Interviewer: What chemical problem does this site pose?

Designer: The target is a DUF4440 domain-containing protein from Serratia. The site is mostly strands, with greasy leucine, isoleucine and valine side chains among charged and polar ones. A binder has to cover the former without stranding the latter away from water. All structures and outcomes here are computed, and none is confirmed by experiment.

Interviewer: The target sequence is: MLTVGYKKVIVMLLFTVMGSAHAVEELNSTRSGFGQAMAARDVEGIAQFFDEEGILVKQDGSLAKGRTEVKEGFREILADKNRRVRSVPDSSTTVQNGDIILRSGRWQLIDINGKVHEEWFASEVFRKNAQGKWVYLIDSPYNKLPN

The starting binder, a nanobody, is: EVQLVESGGGLVQPGGSLRLSCAASGRTSDNYMMAWFRQAPGQEREFVAGILVRLGVTLYADSVRGRFTNSRDNSKNTLYLQMNSLRAEDTAVYYCAAMPLEKLGGLTRPENYDYWGQGTLVTVSS

Numbering is sequential along each chain, with no antibody scheme. How do the two meet?

Designer: The binder's CDR2 loop lies against the target's Ile100, Leu102, Leu137 and Ile138. CDR3 also reaches Ile138, along with the target's Leu63, Ser140 and Asn143, while CDR1 touches Leu63. Every replacement is in the binder, and each variant is built on and compared with the best design so far.

Interviewer: Do tyrosine in place of Leu59, valine in place of Lys103 and aspartate in place of Asn112 together hurt binding?

Designer: Yes, predicted binding falls sharply, and no reliable pose emerges. Leu59 normally rests on the target's Asn97, Ile100 and Leu102, while the other two contribute little contact. Tyrosine may be too bulky there, but the blame cannot be assigned.

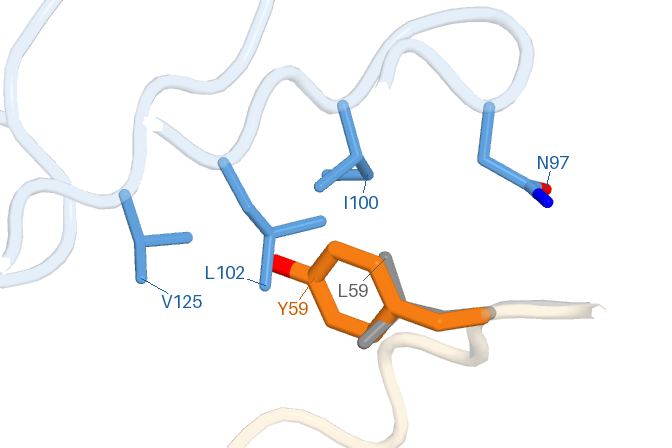
Tyrosine in place of Leu59, overlaid on the earlier pose near the target's Asn97, Ile100 and Leu102, with the old side chain gray, the new one orange and target residues blue. In every panel, a dashed line is a polar contact in that particular model; the discussion ignores those that don't recur across predictions.

Interviewer: With glutamine in place of Leu52, serine in place of Arg54 and serine in place of Gly106, is the variant tighter or looser?

Designer: Much looser, as modelled, with no dependable placement. In the starting design, Leu52 meets the target's Ile138, Arg54 lies against its Lys65, and Gly106 only grazes the surface. A polar amide facing isoleucine is a plausible cost, though it is not isolated here.

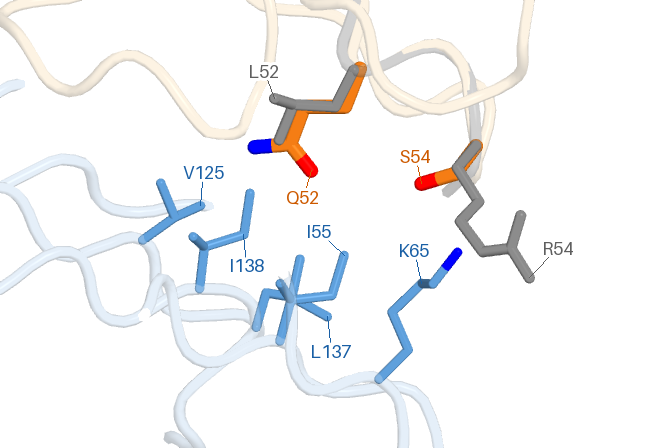
Glutamine in place of Leu52 and serine in place of Arg54, overlaid on the earlier pose near the target's Lys65 and Ile138.

Interviewer: Tell me if methionine in place of Leu52, methionine in place of Leu55 and aspartate in place of Gly105 compromise binding.

Designer: No, predicted binding is about intact, though the pose shifts. Met52 only brushes the target's Ile138, Met55 trades its Leu137 for Ile55 and Ile138, and Asp105 finds no lasting partner. The binder's Leu104 gains the target's Val125, while Asn31 and Arg54 lose contacts. Gains and losses may cancel, so the starting design stays.

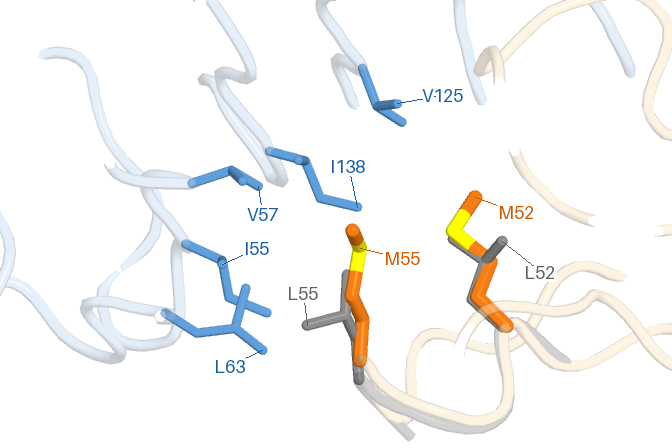
Methionine in place of both Leu52 and Leu55 near the target's Ile55, Val125 and Ile138, with the old binder overlaid on the new pose.

Interviewer: What does phenylalanine in place of Leu101 do to affinity?

Designer: It lowers predicted affinity and leaves the pose uncertain. This CDR3 leucine contacts the target's Leu63 and Ile138. Phenylalanine is also hydrophobic, so its broad, rigid ring may simply fit badly.

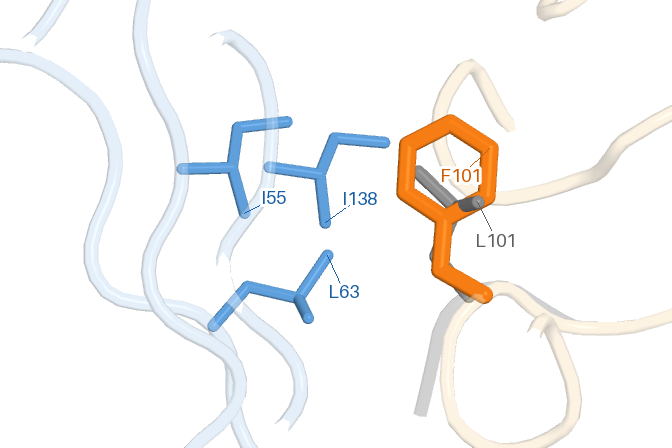
Phenylalanine in place of Leu101 beside the target's Ile55, Leu63 and Ile138.

Interviewer: Is alanine in place of Leu101 predicted to strengthen or weaken binding?

Designer: To weaken it greatly, again without a trustworthy pose. A methyl group probably cannot span the target's Leu63 and Ile138. Together with the phenylalanine result, that suggests a space for a medium-sized aliphatic side chain.

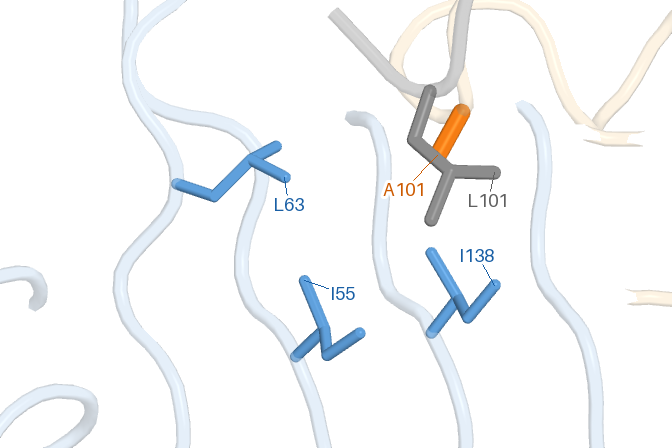
Alanine in place of Leu101, overlaid on the earlier pose by the target's Ile55, Leu63 and Ile138.

Interviewer: Pick the word for binding with phenylalanine in place of Leu55: stronger or weaker?

Designer: Far stronger, in the prediction. The leucine rests only on the target's Leu137. The ring keeps that contact and spreads over Glu53, Gly54, Ile55 and Ile138, and the residue gains a backbone hydrogen bond with the target's Arg127. The binder's Asn31 and Arg54 also form hydrogen bonds to the target's Lys65 and Glu53 backbone, respectively. The ring seems to cover surface that leucine leaves unused. This becomes the best design so far.

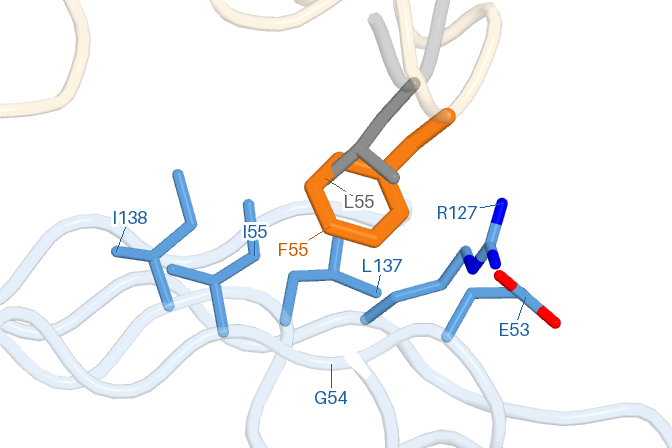
Phenylalanine in place of Leu55 among the target's Glu53, Gly54, Ile55, Arg127, Leu137 and Ile138.

Interviewer: Does aspartate in place of Lys103 hurt binding?

Designer: Yes, heavily, by the prediction. The lysine just skims the target's Leu145, and the aspartate skims its Ser104, which explains little. But the pose moves, and the binder's Asn31 and Arg54 both lose the target's Lys65. Reversing the charge may disturb how CDR3 sits.

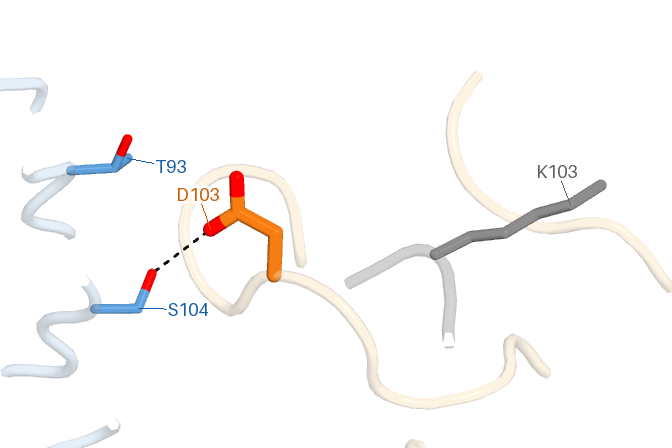
Aspartate in place of Lys103 near the target's Thr93 and Ser104, with the old binder overlaid on the new pose.

Interviewer: Is the variant with phenylalanine in place of Asn31 tighter or looser?

Designer: It is predicted to be much looser. Asparagine touches the target's Leu63 and hydrogen-bonds to its Lys65, and the ring holds neither. The binder's Phe55 also loses the target's Ile55. This spot appears to suit a small side chain that can accept a hydrogen bond.

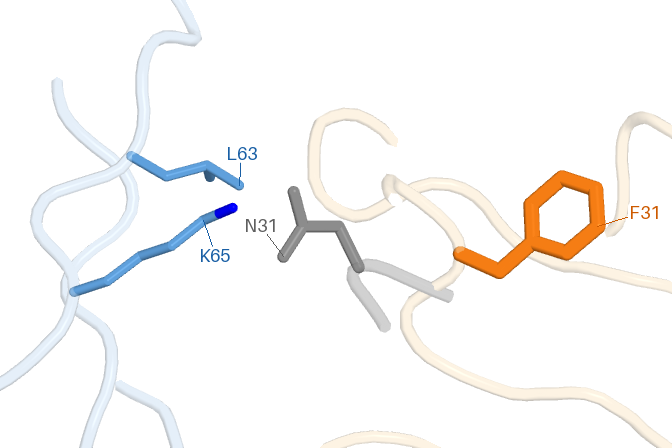
Phenylalanine in place of Asn31 near the target's Leu63 and Lys65.

Interviewer: Tell me if alanine in place of Asn112 compromises binding.

Designer: No, computed binding is essentially unchanged. A hydrogen bond to the target's Pro146 backbone gives way to a faint touch on Leu145. Other contacts come and go, including a new salt bridge from the binder's Asp30 to the target's Lys65. The hydrogen bond looks dispensable, but the replacement is not kept.

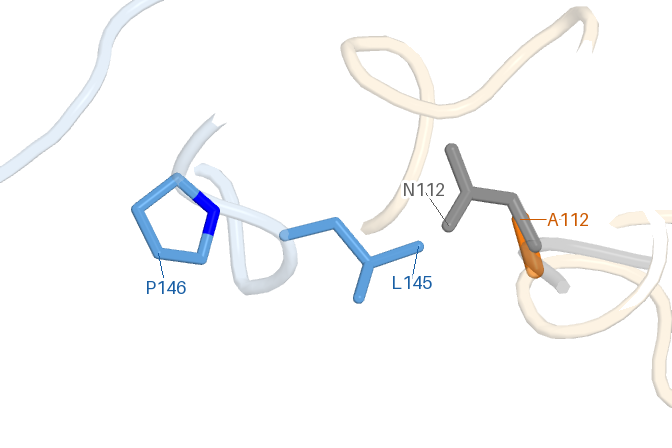
Alanine in place of Asn112 beside the target's Leu145 and Pro146.

Interviewer: What do leucine in place of Gly105, isoleucine in place of Leu107 and lysine in place of Arg109 do to affinity?

Designer: They lower predicted affinity. The pose shifts and Leu105 meets the target's Arg103 and Ser104, but position 107 lets go of the target's Leu102, and position 109 of its Pro146 and Asn147. Those losses may outweigh the gain, although no single replacement can be blamed.

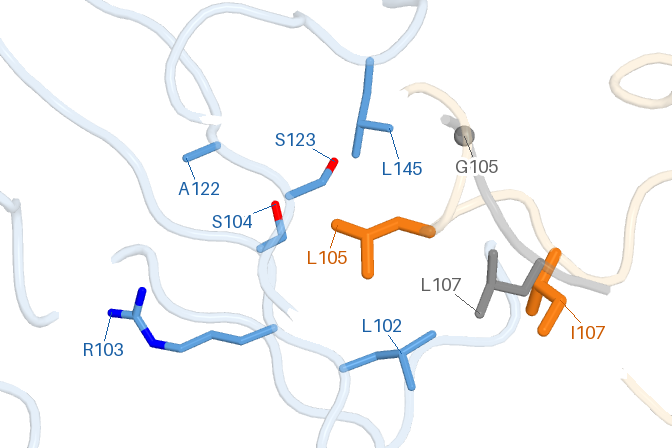
Leucine in place of Gly105 and isoleucine in place of Leu107 near the target's Leu102, Arg103 and Ser104, with the old binder overlaid on the new pose.

Interviewer: Is tyrosine in place of Phe55 predicted to strengthen or weaken binding?

Designer: To weaken it considerably. Tyrosine keeps the target's Leu137 and Ile138 and hydrogen-bonds to the backbone of Glu53 and Leu137. Yet it loses phenylalanine's packing on Glu53, Gly54 and Ile55, and the bond with Arg127. Accommodating the hydroxyl probably displaces the ring, and the new bonds do not seem to repay that.

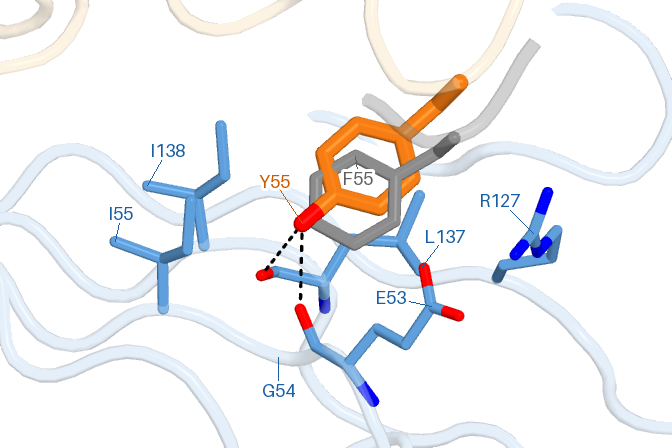
Tyrosine in place of Phe55 among the target's Glu53, Gly54, Ile55, Leu137 and Ile138.

Interviewer: With isoleucine in place of Arg54, is binding stronger or weaker?

Designer: Weaker, as computed. Arginine sits close to the target's similarly charged Lys65, but it makes a salt bridge and a backbone hydrogen bond with the target's Glu53. Isoleucine retains only packing on Ile55 and Lys65, and the binder's neighbouring Phe55 loses contacts too. The attraction apparently outweighs the repulsion.

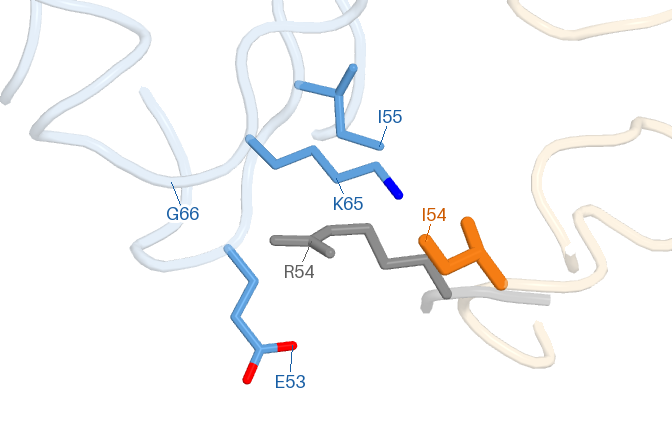
Isoleucine in place of Arg54 beside the target's Glu53, Ile55 and Lys65.

Interviewer: Do glycine in place of Asp30, tryptophan in place of Asn31 and tyrosine in place of Leu59 hurt binding?

Designer: Yes, predicted binding drops steeply, and no convincing pose remains. Asp30 is marginal, but Asn31 bonds to the target's Lys65, and Leu59 rests on its Asn97 and Leu102. The result fits the earlier trouble with a ring at 31. Tyrosine at 59 remains a suspect, never tested alone.

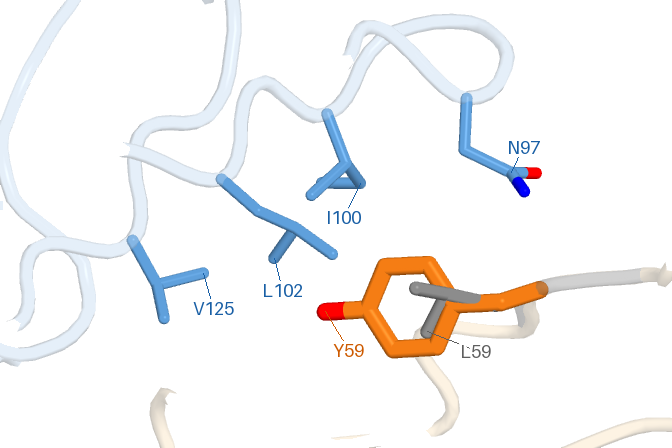
Tyrosine in place of Leu59, overlaid on the earlier pose by the target's Asn97, Ile100, Leu102 and Val125.

Interviewer: Is the variant with arginine in place of Gly105 tighter or looser?

Designer: Tighter, in the model. Glycine only grazes the target's tail, from Asn143 to Asn147. Arginine settles against Asn143, and the binder's Leu104 gains a backbone hydrogen bond with the target's Ser140. A long side chain with a polar tip may steady this edge. This is now the best design so far.

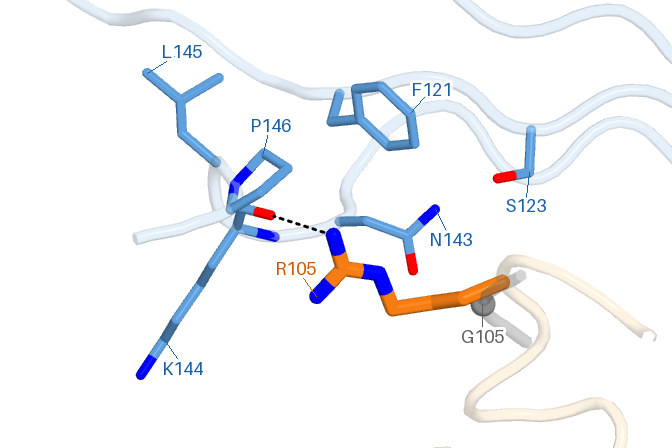
Arginine in place of Gly105 near the target's Asn143, Leu145 and Pro146.

Interviewer: Tell me if lysine in place of Leu52 compromises binding.

Designer: Yes, predicted binding is severely compromised, with no credible pose. Leucine lies against the target's Ile138, where a charge would probably lose water without finding a partner. That agrees with the earlier mixed variants, in which methionine is tolerated here and glutamine accompanies a large loss.

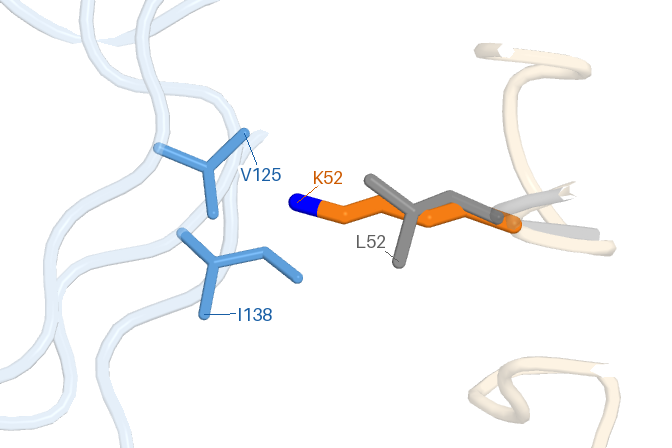
Lysine in place of Leu52, overlaid on the earlier pose near the target's Val125 and Ile138.

Interviewer: What do aspartate in place of Asn31, isoleucine in place of Leu101 and alanine in place of Asp114 do to affinity?

Designer: They raise predicted affinity, and all are kept. Asp31 still touches the target's Leu63 and turns the hydrogen bond with Lys65 into a salt bridge. Ile101 retains the target's Leu63 and Ile138 and adds its Ile55. Position 114 has no stable contact either way. The binder's Arg105 also gains the target's Leu145 and Pro146 backbone. Charge pairing and fuller packing are both plausible causes, but the credit cannot be divided.

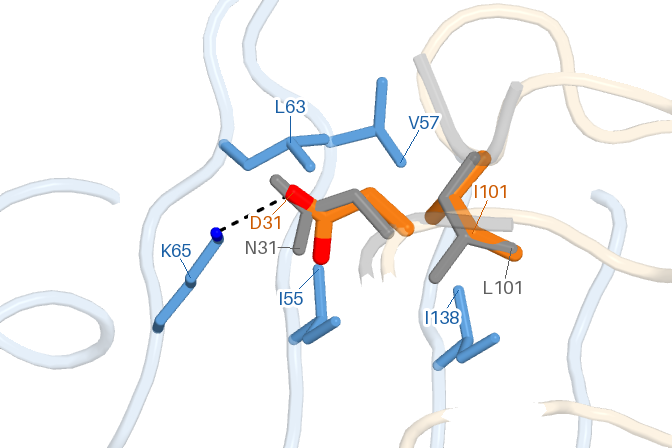
Isoleucine in place of Leu101 and aspartate in place of Asn31 beside the target's Ile55, Leu63, Lys65 and Ile138.

Interviewer: Which design is best overall?

Designer: That last variant, which carries Asp31, Phe55, Ile101, Arg105 and Ala114. Its modelled interface is confident, and its predicted binding is far better than the starting design's.

Its sequence is: EVQLVESGGGLVQPGGSLRLSCAASGRTSDDYMMAWFRQAPGQEREFVAGILVRFGVTLYADSVRGRFTNSRDNSKNTLYLQMNSLRAEDTAVYYCAAMPIEKLRGLTRPENYAYWGQGTLVTVSS

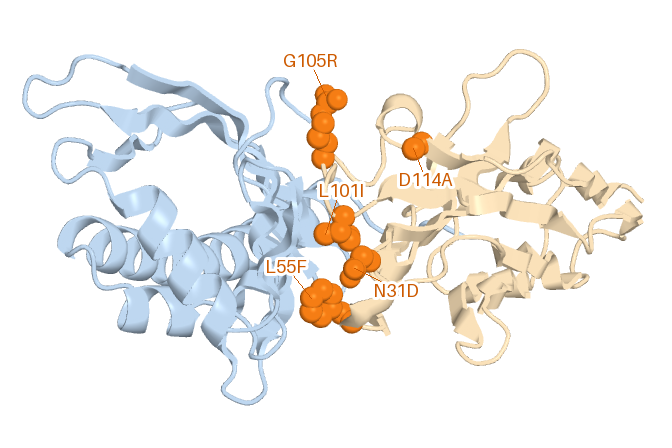
The whole final complex, with the target pale blue, the binder pale orange and side chains that differ from the start as orange spheres.

Interviewer: So what does this target want from a binder?

Designer: The predictions favor a closely fitted hydrophobic centre around the target's Ile138, with phenylalanine at binder position 55, leucine at 52, and isoleucine or leucine at 101. The binder's Leu104 joins that centre, and Leu59 and Leu107 cover the target's Leu102, though none of these three is tested alone.

At the rim, they favor binder aspartate or asparagine at 31 facing the target's Lys65, arginine at 54 by its Glu53, and arginine at 105 along its tail. They disfavor a ring at 31 or 101, alanine at 101, lysine at 52, isoleucine at 54, a hydroxyl on the ring at 55, and aspartate in place of Lys103, however little that lysine touches.